# Side-chain replacements in a nanobody against a bacterial cupin

The target was a bacterial Cupin 2 conserved barrel domain-containing protein.

Target sequence: MPVYKKPQPGRFTPVHPVEKHFHDHDETWIIMGGKCKAFMVARDGGKEEFILEEGDIWMVEAGVEHGCEILTEECLIFPFPGTIPEGSHQPGHYYMEKEGYMPTLQVAKAPLDRYKGGN

Starting nanobody, numbered sequentially rather than by an antibody scheme: QVQLQESGGGLVQAGGSLRLSCTTSGFPLSNAIMSWFRQAPGEEREFVGEINGKFGITGYADSVKGRFTISRDNAKNTFYLQMNSLKTEDTAVYYCARFLGFEGSEDPADFDPWGQGTQVTVSS

Co-folded model of the target and the binder:
Amino acid sequence: MPVYKKPQPGRFTPVHPVEKHFHDHDETWIIMGGKCKAFMVARDGGKEEFILEEGDIWMVEAGVEHGCEILTEECLIFPFPGTIPEGSHQPGHYYMEKEGYMPTLQVAKAPLDRYKGGN
Amino acid sequence: QVQLQESGGGLVQAGGSLRLSCTTSGFPLSNAIMSWFRQAPGEEREFVGEINGKFGITGYADSVKGRFTISRDNAKNTFYLQMNSLKTEDTAVYYCARFLGFEGSEDPADFDPWGQGTQVTVSS
């Protein structure tokens, strides 16, 4: 995917934030408007939170749980994926069942069909 | 099994109030975004309002804003629709539904499961 022309961001709100999830591929967020509080679980298991606002770019590695709360009326987020693995279930939003922790990529070798895959 | 059950419907005079309940099972309400829809005879299902179970933040359709209030009790796995200043046009079957989409939507196709519905009839 060498070029994104006229990217269309997703619109997120305090009612509809980005739920904690992960992908089987890298994903980059470009914040095109508004402000959010992002959260992630790093590959070493460490948890991080930080503020993203218009103009910020966030690169999220495969298997890293991430999401955000929206701090403004809306937050416009354009996600674009890295290379999609062959046989990947798409859309590739993988969620922890109920309130379970989703491990780092090296632990996520379990069959992905055991997770609640979201569209 | 994810299940939803509405209750609290009935007959009420215009200007009156009614409180609907939606009891959930099979998922933590605190991790869900839930909505109320309604359907009058011969009409399509119409979005009424929504609540983020984690944060308690709500949103409403313009036709009910200021009259209806959504709340939740995560300990009871239940969320509510308080309907005040009822009008005859509020007569409908009311459904609760869980949002499964990624971005916000009022499209019924982005919701699963649905309750069986509870009838609200507002008499003049």

All structures and effects on binding were computed, not measured.

## T58W

The first mutant, T58W in the nanobody's CDR2, was predicted to bind much more weakly than the starting design. T58 had only grazed target V15, and with tryptophan there the complex could not be modelled reliably. The large indole may have lacked room so near the target. The starting design remained the running best.

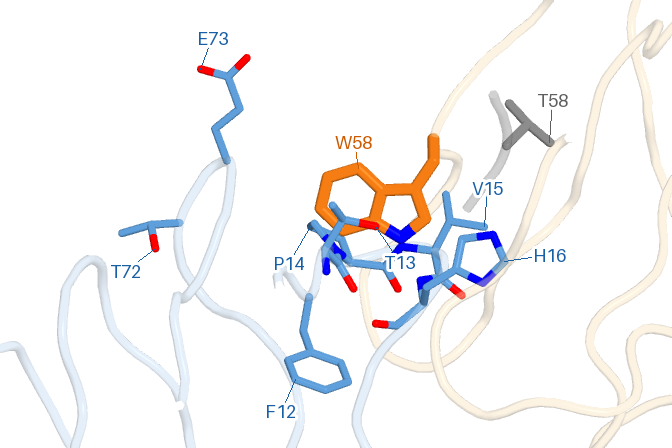
T58W is laid onto the earlier pose, with the old side chain gray, the new one orange and target residues, including P14, V15 and H16, blue. These views use one predicted model apiece and draw its polar contacts as dashes; the text counts only contacts that most of the models share.

## I33N

Replacement I33N in CDR1 was predicted to weaken binding greatly. I33 had rested against target V15 and H16, whereas the mutant had no dependable placement. A small polar amide was probably a poor substitute for isoleucine's hydrocarbon surface.

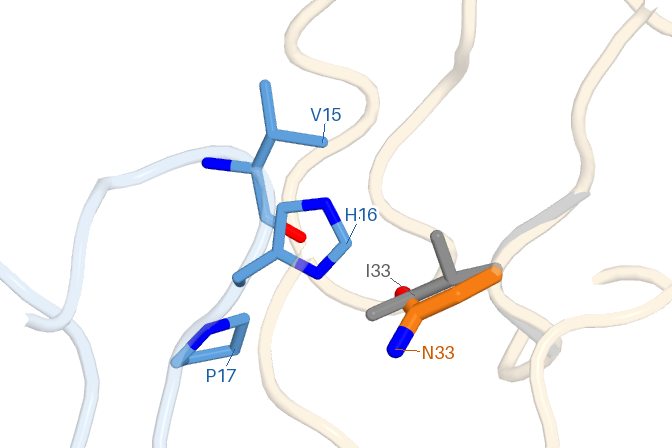
I33N is overlaid on the earlier pose beside target V15, H16 and P17.

## G59R

Much weaker binding was predicted for G59R in CDR2. The glycine had made marginal contact with target V15, and the arginine mutant yielded no trustworthy complex. A long, charged side chain may have been hard to accommodate where there had been none.

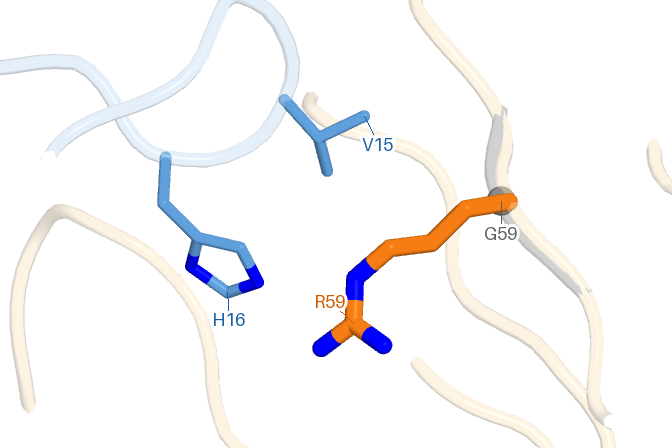
G59R is superimposed on the earlier pose near target V15 and H16.

## F55N

The CDR2 mutant F55N was predicted to bind much more tightly and became the running best. F55 had leaned against target E69, while N55 formed a hydrogen bond to the backbone of target P14. The nanobody also shifted, and CDR3 gained hydrogen bonds to the backbone of target R11, from E103 and from the backbone of G104.

Exchanging a bulky ring for a short amide plausibly let both loops settle against exposed target backbone. The benefit may therefore have come partly from contacts well away from the replacement.

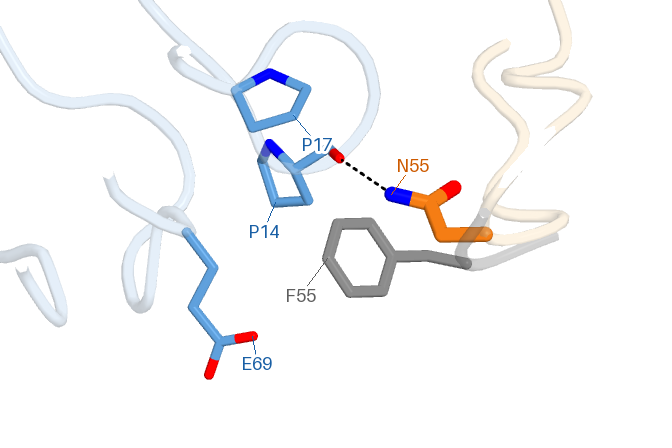
F55N is shown with target P14, P17 and E69.

## I33H

Added to the F55N design, I33H was predicted to weaken binding. Histidine kept isoleucine's contacts with target V15 and H16 and added a hydrogen bond to H16, while nanobody K54 gained a salt bridge to target E19. However, the backbone bond between nanobody G104 and target R11 disappeared. The new polar contacts apparently did not make up for a poorer overall fit.

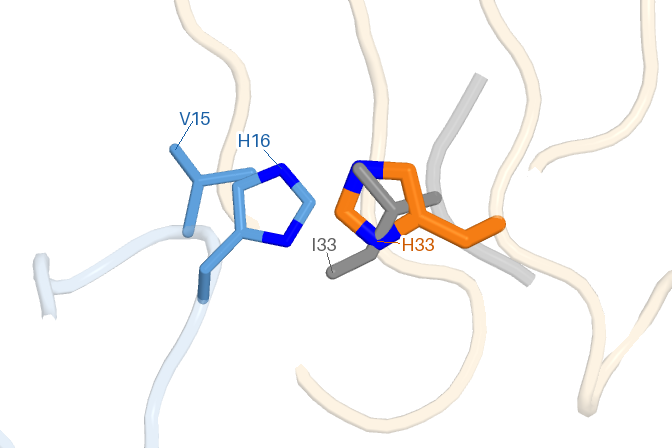
I33H appears beside target V15 and H16.

## G59R in the F55N design

With N55 in place, the G59R mutant was predicted to bind more weakly than the running best. Like glycine, arginine only brushed target V15, and the nanobody shifted position. Taken with the earlier G59R mutant, this suggested that arginine disturbed the fit without finding a useful partner.

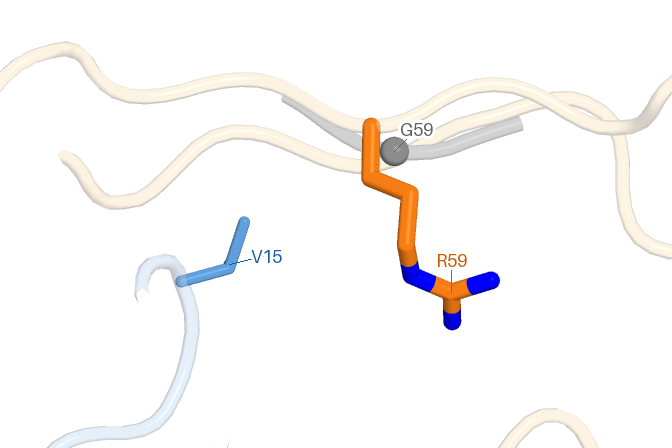
G59R is drawn next to target V15.

## N52L

N52L in CDR2 was predicted to weaken binding sharply. N52 had lain against target V15 and hydrogen-bonded to its backbone; the mutant could not be placed with confidence. Leucine is similar in size, but its side chain cannot form hydrogen bonds, which pointed to the amide as the important feature.

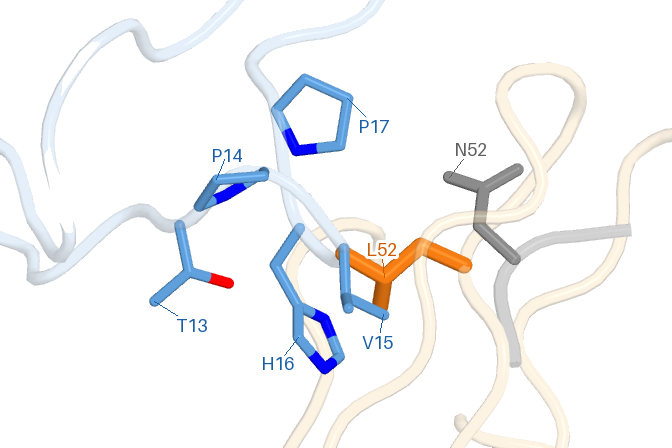
N52L is laid onto the earlier pose alongside target T13 through P17.

## I57L

Predicted binding was essentially unchanged by I57L in CDR2. Isoleucine had touched target P14 and V15, while leucine reached only P14. This position seemed tolerant of a differently branched hydrocarbon, but the running best kept I57.

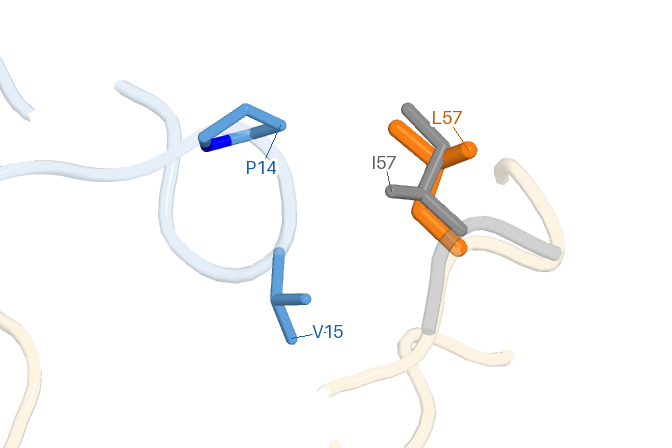
I57L is shown with target P14 and V15.

## I33F

The I33F mutant was predicted to bind more weakly. Phenylalanine stayed against target H16 but exchanged the V15 contact for one with target E19. As with histidine, the backbone bond from nanobody G104 to target R11 was lost, suggesting that a ring here interfered with the seating of CDR3.

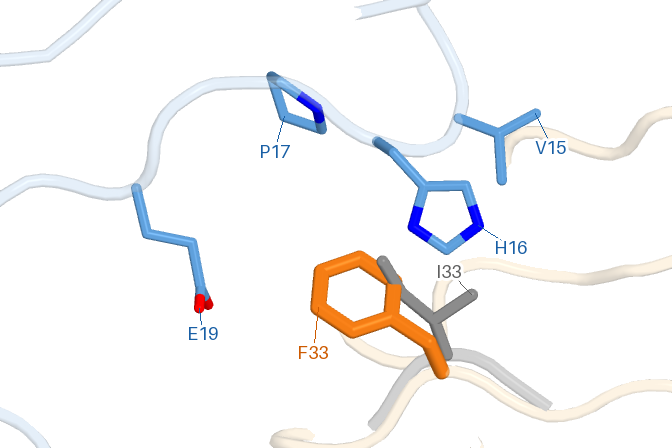
I33F appears among target V15, H16, P17 and E19.

## N52Y

For N52Y, the prediction was much weaker binding. No reliable complex emerged to compare with asparagine's hold on target V15. Although tyrosine can form hydrogen bonds, its hydroxyl sits at the far end of a large ring and probably could not serve the same backbone site.

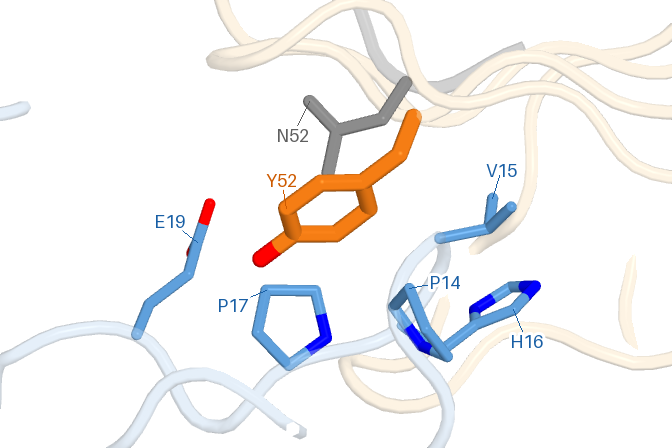
N52Y is overlaid on the earlier pose near target P14 through P17 and E19.

## N52M

The N52M mutant was predicted to bind far more weakly. Its placement was also uncertain, leaving no new contacts to interpret. Flexible methionine fared like leucine and tyrosine, supporting the inference that the backbone of target V15 called for a short polar partner.

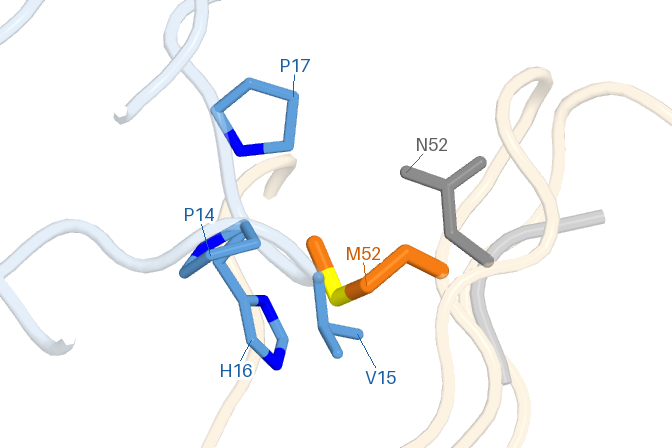
N52M is superimposed on the earlier pose with target P14, V15, H16 and P17.

## G104A

Replacement G104A in CDR3 was predicted to strengthen binding. Alanine preserved glycine's backbone hydrogen bond with target R11 and added contact with target H16. Its methyl group likely filled a small space without displacing the loop. The running best now carried both F55N and G104A.

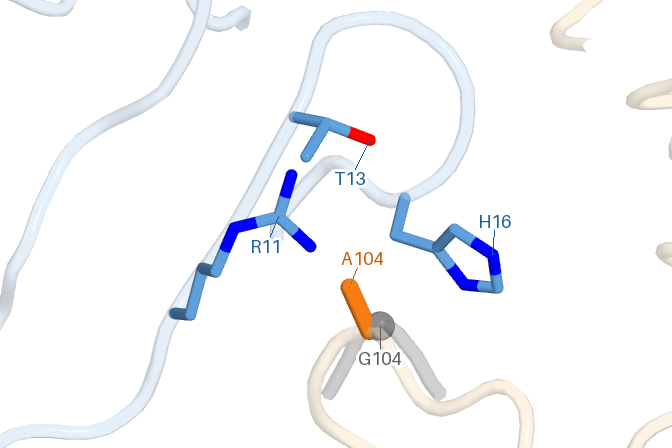
G104A is drawn with target R11, T13 and H16.

## I33M

Compared with this new running best, the I33M mutant was predicted to bind more weakly. Methionine retained the contact with target H16 but lost that with V15. That loss could not explain every result here, since histidine had kept both. More likely, isoleucine's compact, branched, nonpolar shape suited the site better than any alternative tried.

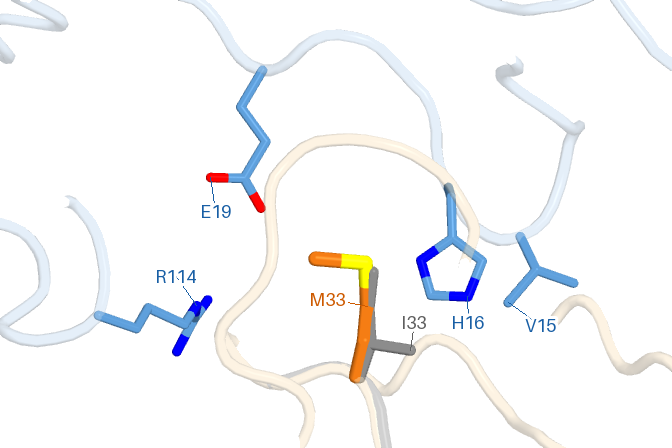
I33M is shown with the earlier nanobody laid onto the new pose, near target V15, H16, E19 and R114.

## E103S

The CDR3 mutant E103S was predicted to bind about as tightly as the running best. Serine maintained glutamate's contacts with target G10 and F12 but gave up the hydrogen bond to the backbone of target R11. Neither that bond nor the negative charge appeared essential. E103 was retained.

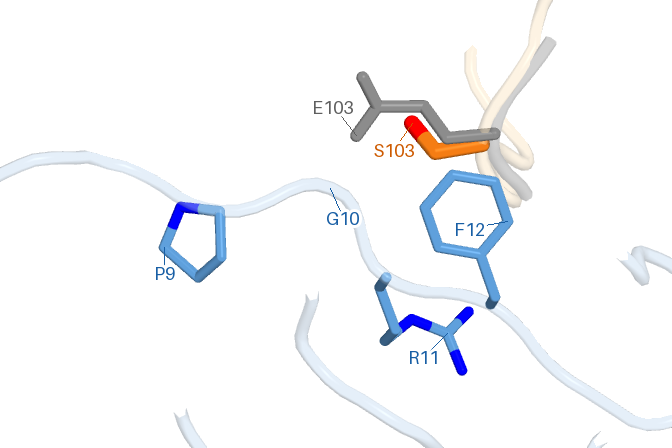
E103S appears beside target P9, G10, R11 and F12.

## A104H

A104H was predicted to weaken binding. Histidine kept alanine's backbone bond with target R11 and its contact with H16, and it added packing against target R11 and T13 and a further hydrogen bond to R11. Meanwhile, nanobody E103 lost its bond to the R11 backbone.

E103S had shed that same bond with little effect, so the contacts did not readily explain the outcome. The ring may simply have been too large to sit comfortably, and A104 stayed.

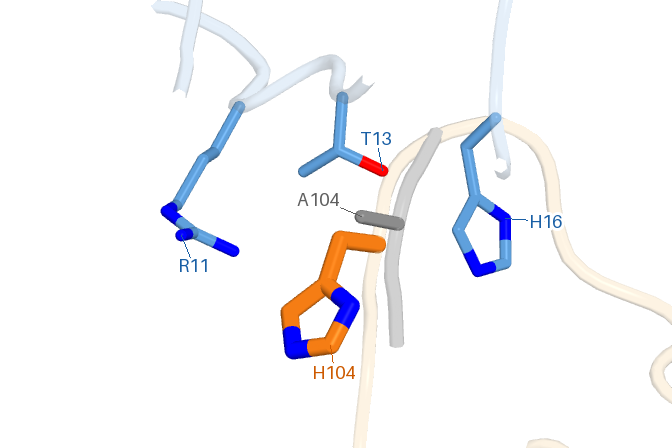
A104H is shown among target R11, T13 and H16.

## The design with F55N and G104A

The best design overall combined F55N with G104A and was predicted to bind much more tightly than the start. Its interface was modelled with moderate confidence.

Final sequence: QVQLQESGGGLVQAGGSLRLSCTTSGFPLSNAIMSWFRQAPGEEREFVGEINGKNGITGYADSVKGRFTISRDNAKNTFYLQMNSLKTEDTAVYYCARFLGFEASEDPADFDPWGQGTQVTVSS

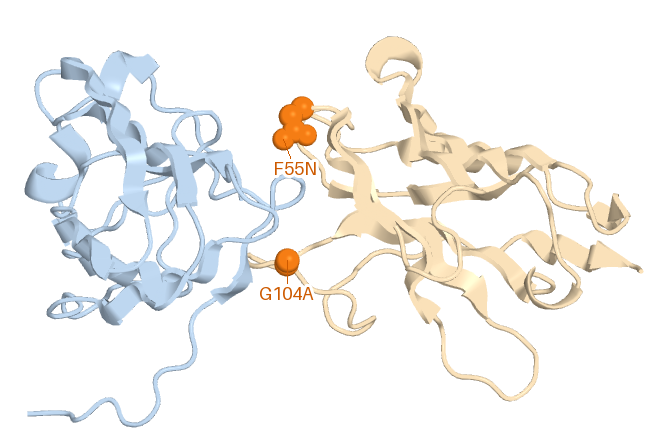
The whole final complex shows the target in pale blue and the nanobody in pale orange, with the F55N and G104A side chains as orange spheres.

## What this target wants from a binder

The predictions favored a nanobody that followed the target from G10 to H16, pairing with its backbone and fitting closely around V15 and H16. In CDR2, this meant short amides: N52 bonded to the backbone of target V15, and N55 to that of P14. Nonpolar contact was best supplied by isoleucine at nanobody position 33, against target V15 and H16, and by alanine at 104, which touched target H16 while its backbone paired with R11.

Nanobody position 57 accepted isoleucine or leucine, and 103 accepted glutamate or serine. Nanobody E50 hydrogen-bonded to target H16, F99 lay against that same histidine, and F102 met target F12 and H93, although these positions were never varied.

The predictions disfavored exchanging N52 for hydrophobic or aromatic residues, keeping phenylalanine at 55, and placing an amide, a ring or methionine at 33. They also went against the bulky side chains tried at 58, 59 and 104. On this surface, a close fit appeared to matter more than additional contacts.